The target is an LSM domain-containing protein from Streptosporangiaceae.

Target sequence: MADVDVWMYELSSVEGKQQRVTVHLHGGQSLKGAVVQLDRTRNTVVLDEYAHGSASTRHASPVHTILLTAIQAVTIHQEE

Starting antibody Fv, numbered sequentially along each chain: VH: EVQLVQSGAEVKKPGASVKVSCKASGYNFTGYSHYWVRQAPGQGLEWIGEIYALLNTSNFNEKFKSRATLTVDTSTSTAYLELSSLRSEDTAVYYCARNESLAYWGQGTLVTVSS VL: DIQMTQSPSSLSASVGDRVTITCKASQNISFFLAWFQQKPGKAPKGLIRSTDKPDSGVPSRFSGSGSGTDFTLTISSLQPEDFATYYCQQLDSTPHTFGQGTKVEIK

All structures and binding effects here are computed, not measured, and may be mistaken.

Round 1 combines VH N28Q with VL D52N. VH Asn28 grazes target Asp48, Arg58 and Ser61, while VL Asp52 hydrogen-bonds to target Tyr9. How does this compare with the starting design, the first reference?

Prediction: Affinity falls sharply, and no reliable pose emerges. Neutralizing VL Asp52 may weaken its hydrogen bond, but either substitution could be responsible.

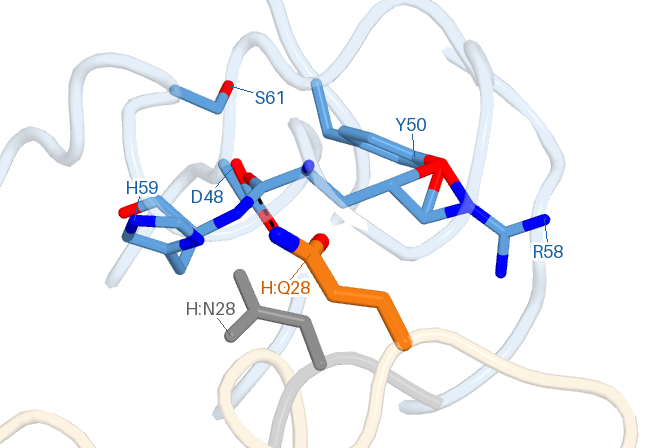
VH N28Q near target Asp48, Arg58 and Ser61, with the old side chain gray, the new one orange and target residues blue. These views use one predicted model apiece and draw its polar contacts as dashes; the text goes by what most predictions agree on, which may be fewer bonds.

In round 2, what does VL F32L/K53I do? VL Phe32 rests against target Met8 and Arg40, and VL Lys53 against target Tyr9 and Ser13.

Prediction: The variant scores far below the reference, with its placement uncertain. Branched aliphatic side chains may fit these partly polar surfaces poorly.

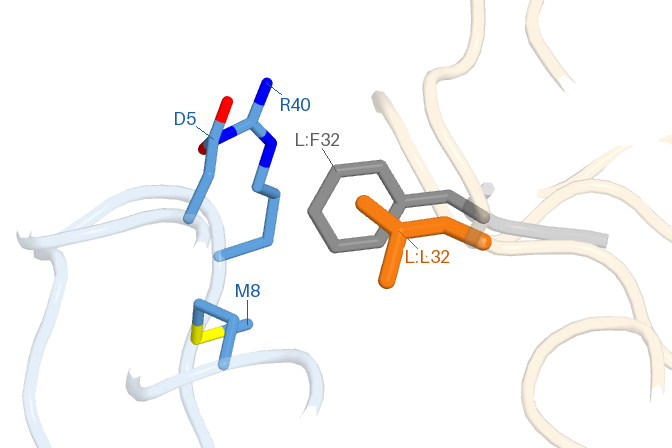
VL F32L, overlaid on the earlier pose, near target Asp5, Met8 and Arg40.

Round 3 pairs VH Y27R with VL R49N. VH Tyr27 brushes target Ala55 and Ser56. Framework VL Arg49 hydrogen-bonds to the target backbone at Ser12 and Glu15 and forms a salt bridge with Glu15. What follows?

Prediction: Affinity holds about level, and the reference stays. VH Arg27 forms a salt bridge with target Asp48 and packs against target Tyr50, while VL Asn49 only skims target Ser12. Gain and loss may cancel.

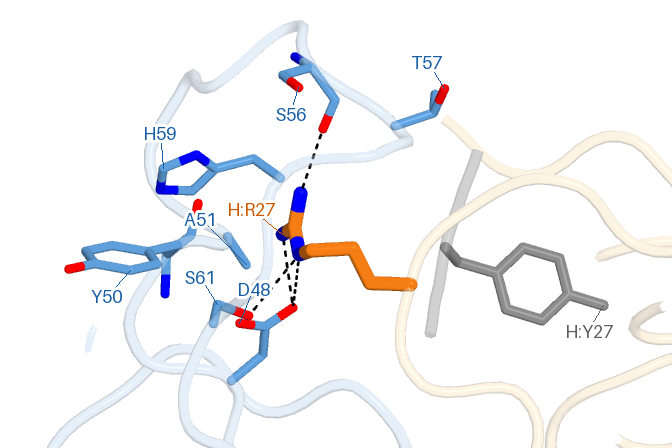
VH Y27R near target Asp48 and Tyr50, with the old binder overlaid on the new pose.

Round 4 tries VL F32Q/R49T, replacing the ring against target Met8 and Arg40 and the arginine bonded to target Ser12 and Glu15. Which way does it go?

Prediction: Affinity rises, making this the reference. The pose shifts: VL Thr49 hydrogen-bonds to target Arg40, VH Ser33 gains a bond to target Asp39, and VH Tyr32 packs against target Gln37. VL Gln32 makes little contact, and VL Asp92 loses its salt bridge with target Arg40. The benefit may come from the overall repositioning.

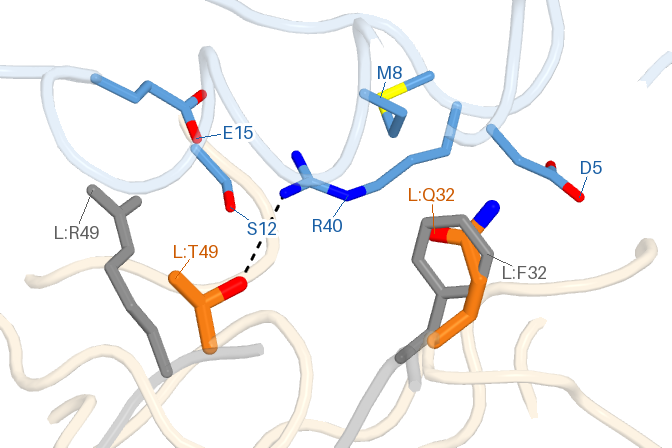
VL F32Q/R49T near target Met8, Ser12, Glu15 and Arg40.

VL Ser50 touches target Tyr9 and hydrogen-bonds to target Ser12, while VL Leu91 lies against target Arg40. How does round 5, VL S50R/L91I, fare?

Prediction: The pair is expected to hurt badly, leaving no dependable pose. Arginine may crowd the target helix, or isoleucine's branching may disturb the packing.

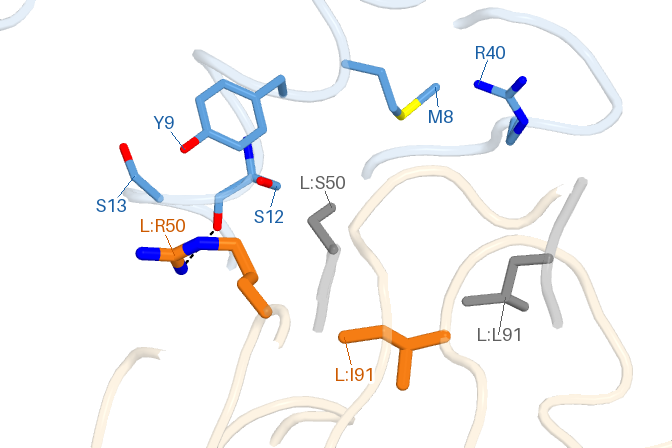
VL S50R/L91I near target Tyr9, Ser12 and Arg40.

Round 6 brings VH N99L and VL Q32L. VH Asn99 hydrogen-bonds to target Glu15 and the Val36 backbone, and VL Gln32 grazes target Met8 and Arg40. What do the leucines do?

Prediction: Affinity drops steeply, and the pose is unresolved. Leucine cannot make asparagine's side-chain bonds, though VL Leu32, also present in round 2, is equally suspect.

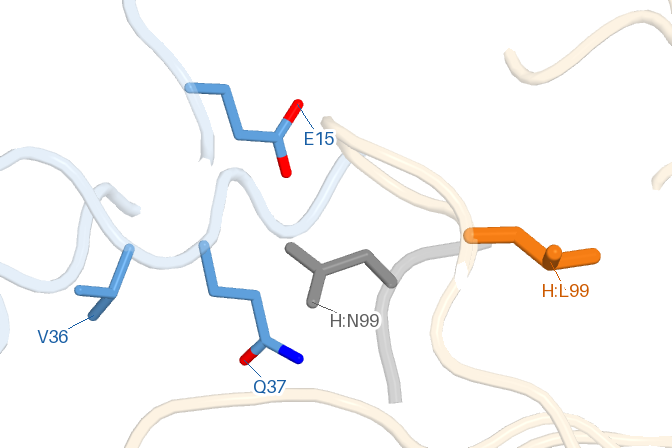
VH N99L, overlaid on the earlier pose, near target Glu15, Val36 and Gln37.

What if VL Q32L accompanies VH S33D, as in round 7? VH Ser33 hydrogen-bonds to target Asp39 and, through its backbone, to target Gln37.

Prediction: This scores far below the reference, without a trustworthy pose. An aspartate would probably repel target Asp39, but VL Leu32 again clouds the cause.

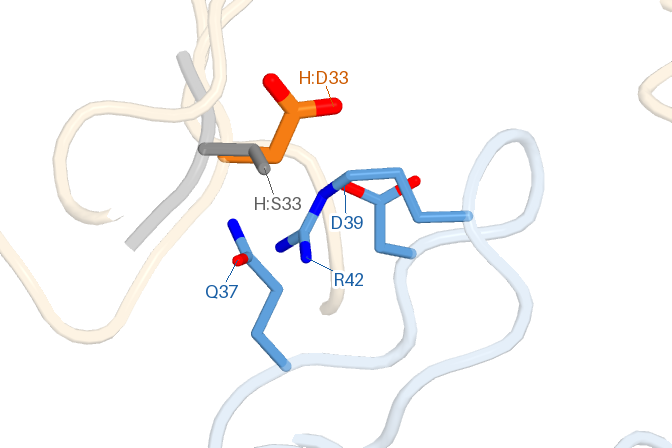
VH S33D, overlaid on the earlier pose, near target Gln37, Asp39 and Arg42.

Round 8 joins VH N28I to VL L91W. VH Asn28 now hydrogen-bonds to the target Ser61 backbone, and VL Leu91 contacts target Arg40. What is the effect?

Prediction: Affinity falls a long way, and no clear pose forms. Isoleucine lacks a polar group for that bond, and tryptophan may be too bulky.

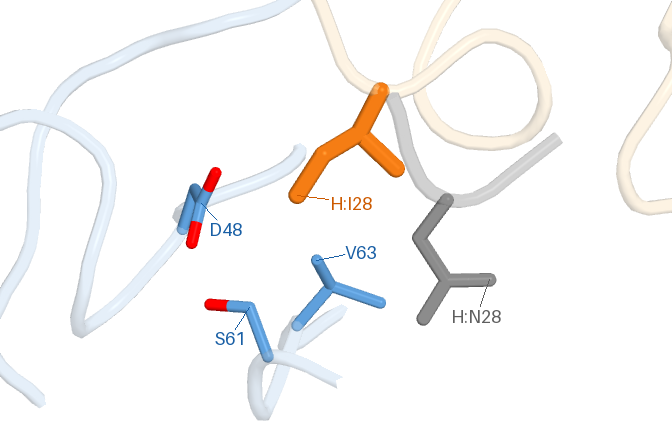
VH N28I near target Asp48, Ser61 and Val63.

Round 9 makes VH S101R and VL T49S. VH Ser101 lightly touches target Glu15 and Arg40, and VL Thr49 hydrogen-bonds to that same arginine. How does the design respond?

Prediction: These are expected to hurt greatly, with the pose in doubt. Serine retains a hydroxyl, so a likelier, unproven cause is the new arginine crowding or repelling target Arg40.

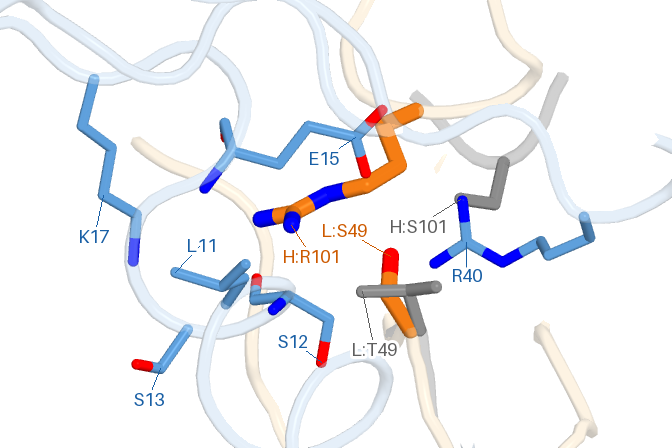
VH S101R and VL T49S, overlaid on the earlier pose, near target Ser12, Glu15 and Arg40.

In round 10, VH S33T alters the serine bonded to target Gln37 and Asp39, and VL Q32Y replaces the glutamine skimming target Met8 and Arg40. Where does this land?

Prediction: It scores above the reference and replaces it. VH Thr33 preserves the serine's bonds. VL Tyr32 packs against target Asp5, Met8 and Arg40 and hydrogen-bonds to Asp5. VL Asp92 regains its salt bridge, although VL Thr49 and Leu91 lose target Arg40. A ring with a polar tip plausibly suits this mixed patch, but neither substitution is tested alone.

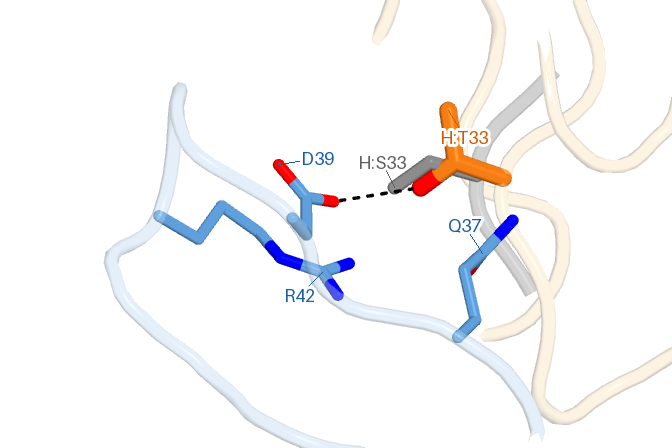
VH S33T near target Gln37, Asp39 and Arg42.

Round 11 combines VH Y32L with VL T49R. VH Tyr32 sits against target Val36 and Gln37, while VL Thr49 now only brushes target Ser12. What happens?

Prediction: Affinity rises, and the variant becomes the reference. VH Leu32 keeps those contacts and adds target Val46, perhaps fitting the hydrophobic strand surface better. The restored VL Arg49 packs against target Ser12 and bonds to its backbone, despite the like charge of target Lys17 nearby. Either could supply the gain.

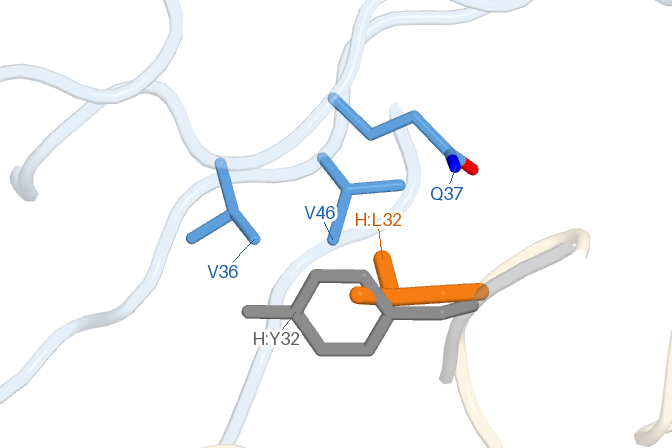
VH Y32L near target Val36, Gln37 and Val46.

VH Glu50 hydrogen-bonds to target Thr41, and VL Lys53 lies along target Tyr9, Ser12 and Ser13. What comes of VH E50T with VL K53D in round 12?

Prediction: The result scores far below the reference and has no settled pose. Both replacements are shorter and may fail to reach their partners, and aspartate also reverses lysine's charge.

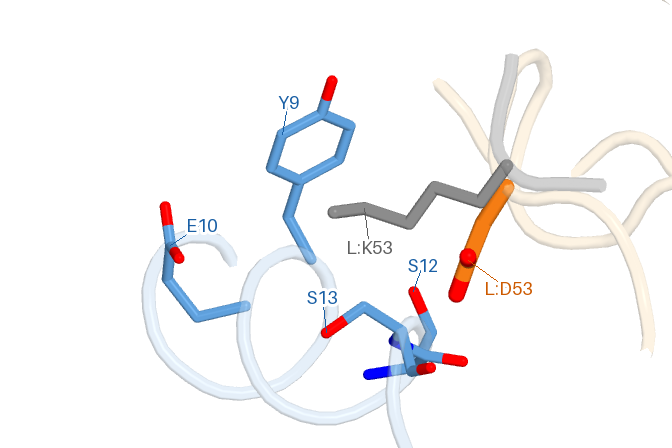
VL K53D, overlaid on the earlier pose, near target Tyr9, Glu10, Ser12 and Ser13.

Round 13 tests VH E100S and VL S30I. VH Glu100 has no consistent target contact, and VL Ser30 grazes target Asp5. How do they compare?

Prediction: Affinity is essentially unchanged, so the reference stands. VH Ser100 stays uninvolved, and VL Ile30 only brushes target Met1, Asp5 and Arg40. Both positions seem peripheral, and new contacts elsewhere bring no evident benefit.

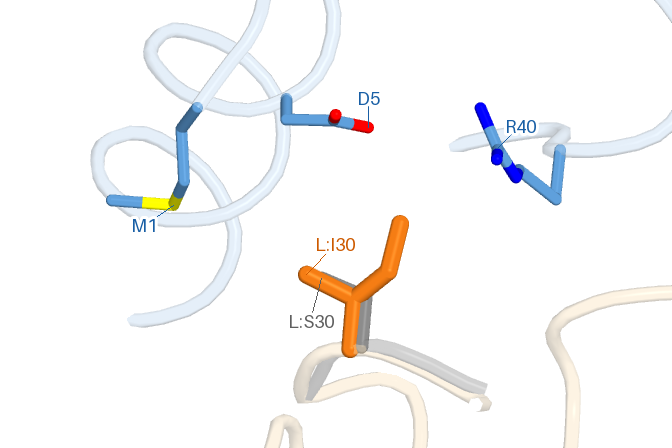
VL S30I near target Met1, Asp5 and Arg40.

What about VL S30T/F31M in round 14? Beside the lightly engaged VL Ser30, VL Phe31 packs against target Asp5, Met8 and Tyr9.

Prediction: Affinity falls heavily, with no credible pose. Since VL position 30 tolerated isoleucine, losing the ring against the target helix is the likelier cause.

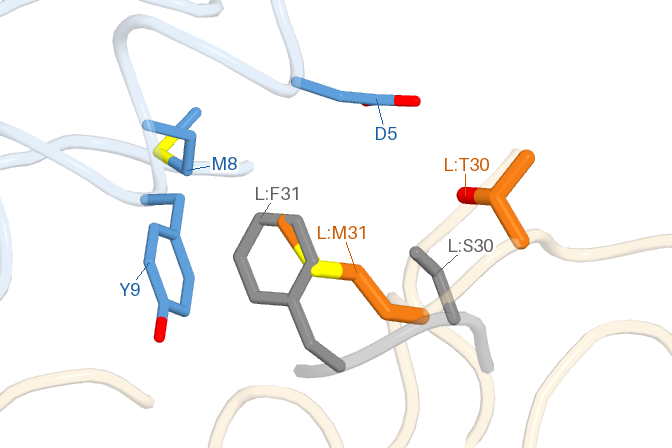
VL S30T/F31M near target Asp5, Met8 and Tyr9.

Round 15 pairs VH N28R with VL T51A. VH Asn28 bonds to the target Ser61 backbone and touches target Val63, while VL Thr51 has no lasting target contact. What results?

Prediction: The variant scores about level with the reference, which is retained. VH Arg28 reproduces asparagine's contacts and VL Ala51 adds none, which may explain the tie.

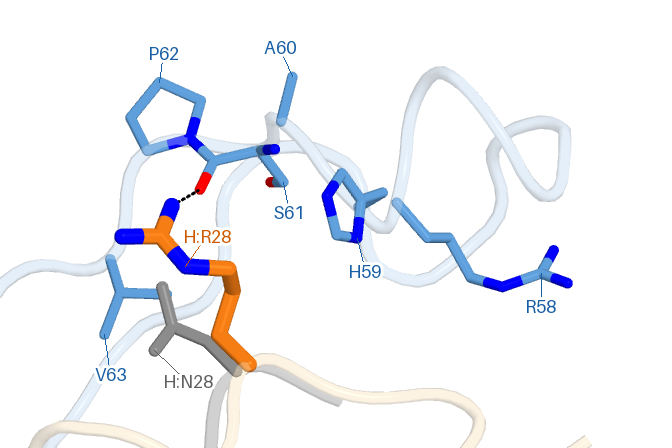
VH N28R near target Ser61 and Val63.

The best design comes from round 11 and differs from the start by VH Y32L/S33T and VL F32Y. It scores far above the start in predicted binding, with a moderately confident interface.

Its sequence: VH: EVQLVQSGAEVKKPGASVKVSCKASGYNFTGLTHYWVRQAPGQGLEWIGEIYALLNTSNFNEKFKSRATLTVDTSTSTAYLELSSLRSEDTAVYYCARNESLAYWGQGTLVTVSS VL: DIQMTQSPSSLSASVGDRVTITCKASQNISFYLAWFQQKPGKAPKGLIRSTDKPDSGVPSRFSGSGSGTDFTLTISSLQPEDFATYYCQQLDSTPHTFGQGTKVEIK

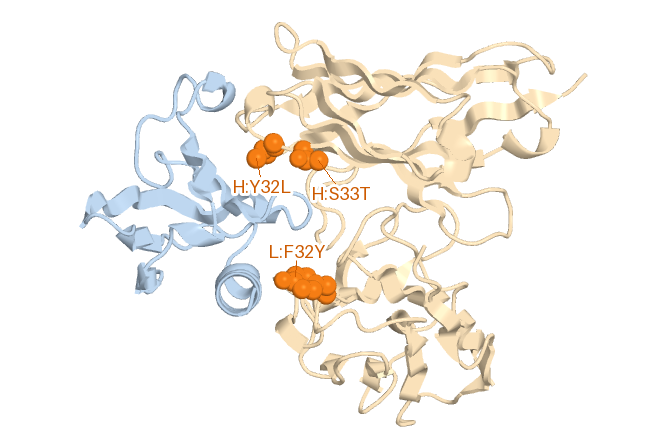
The final complex, with the target pale blue, the binder pale orange and side chains differing from the start as orange spheres.

Although every substitution was tested in a pair, the predictions favor a pattern. Against the target's Asp5–Ser13 helix, they favor aromatic VL Phe31 and Tyr32, small VL Ser50, hydrogen-bonding VL Asp52 and long VL Lys53. VL Asp92 pairs with target Arg40, while VL position 49 accepts arginine or threonine depending on context. Along the target strands, they favor hydrophobic VH Leu32 on Val36 and Val46, and a small hydroxyl side chain at VH 33 beside Asp39. Polar VH Asn99 and Glu50 meet target Glu15 and Thr41, and asparagine or arginine at VH 28 reaches the target Ser61 backbone.

The predictions disfavor variants with leucine at VL 32, an acid at VH 33, arginine at VL 50 or VH 101, or the tested replacements of VL Phe31, Asp52, Lys53 and Leu91 and VH Glu50 and Asn99.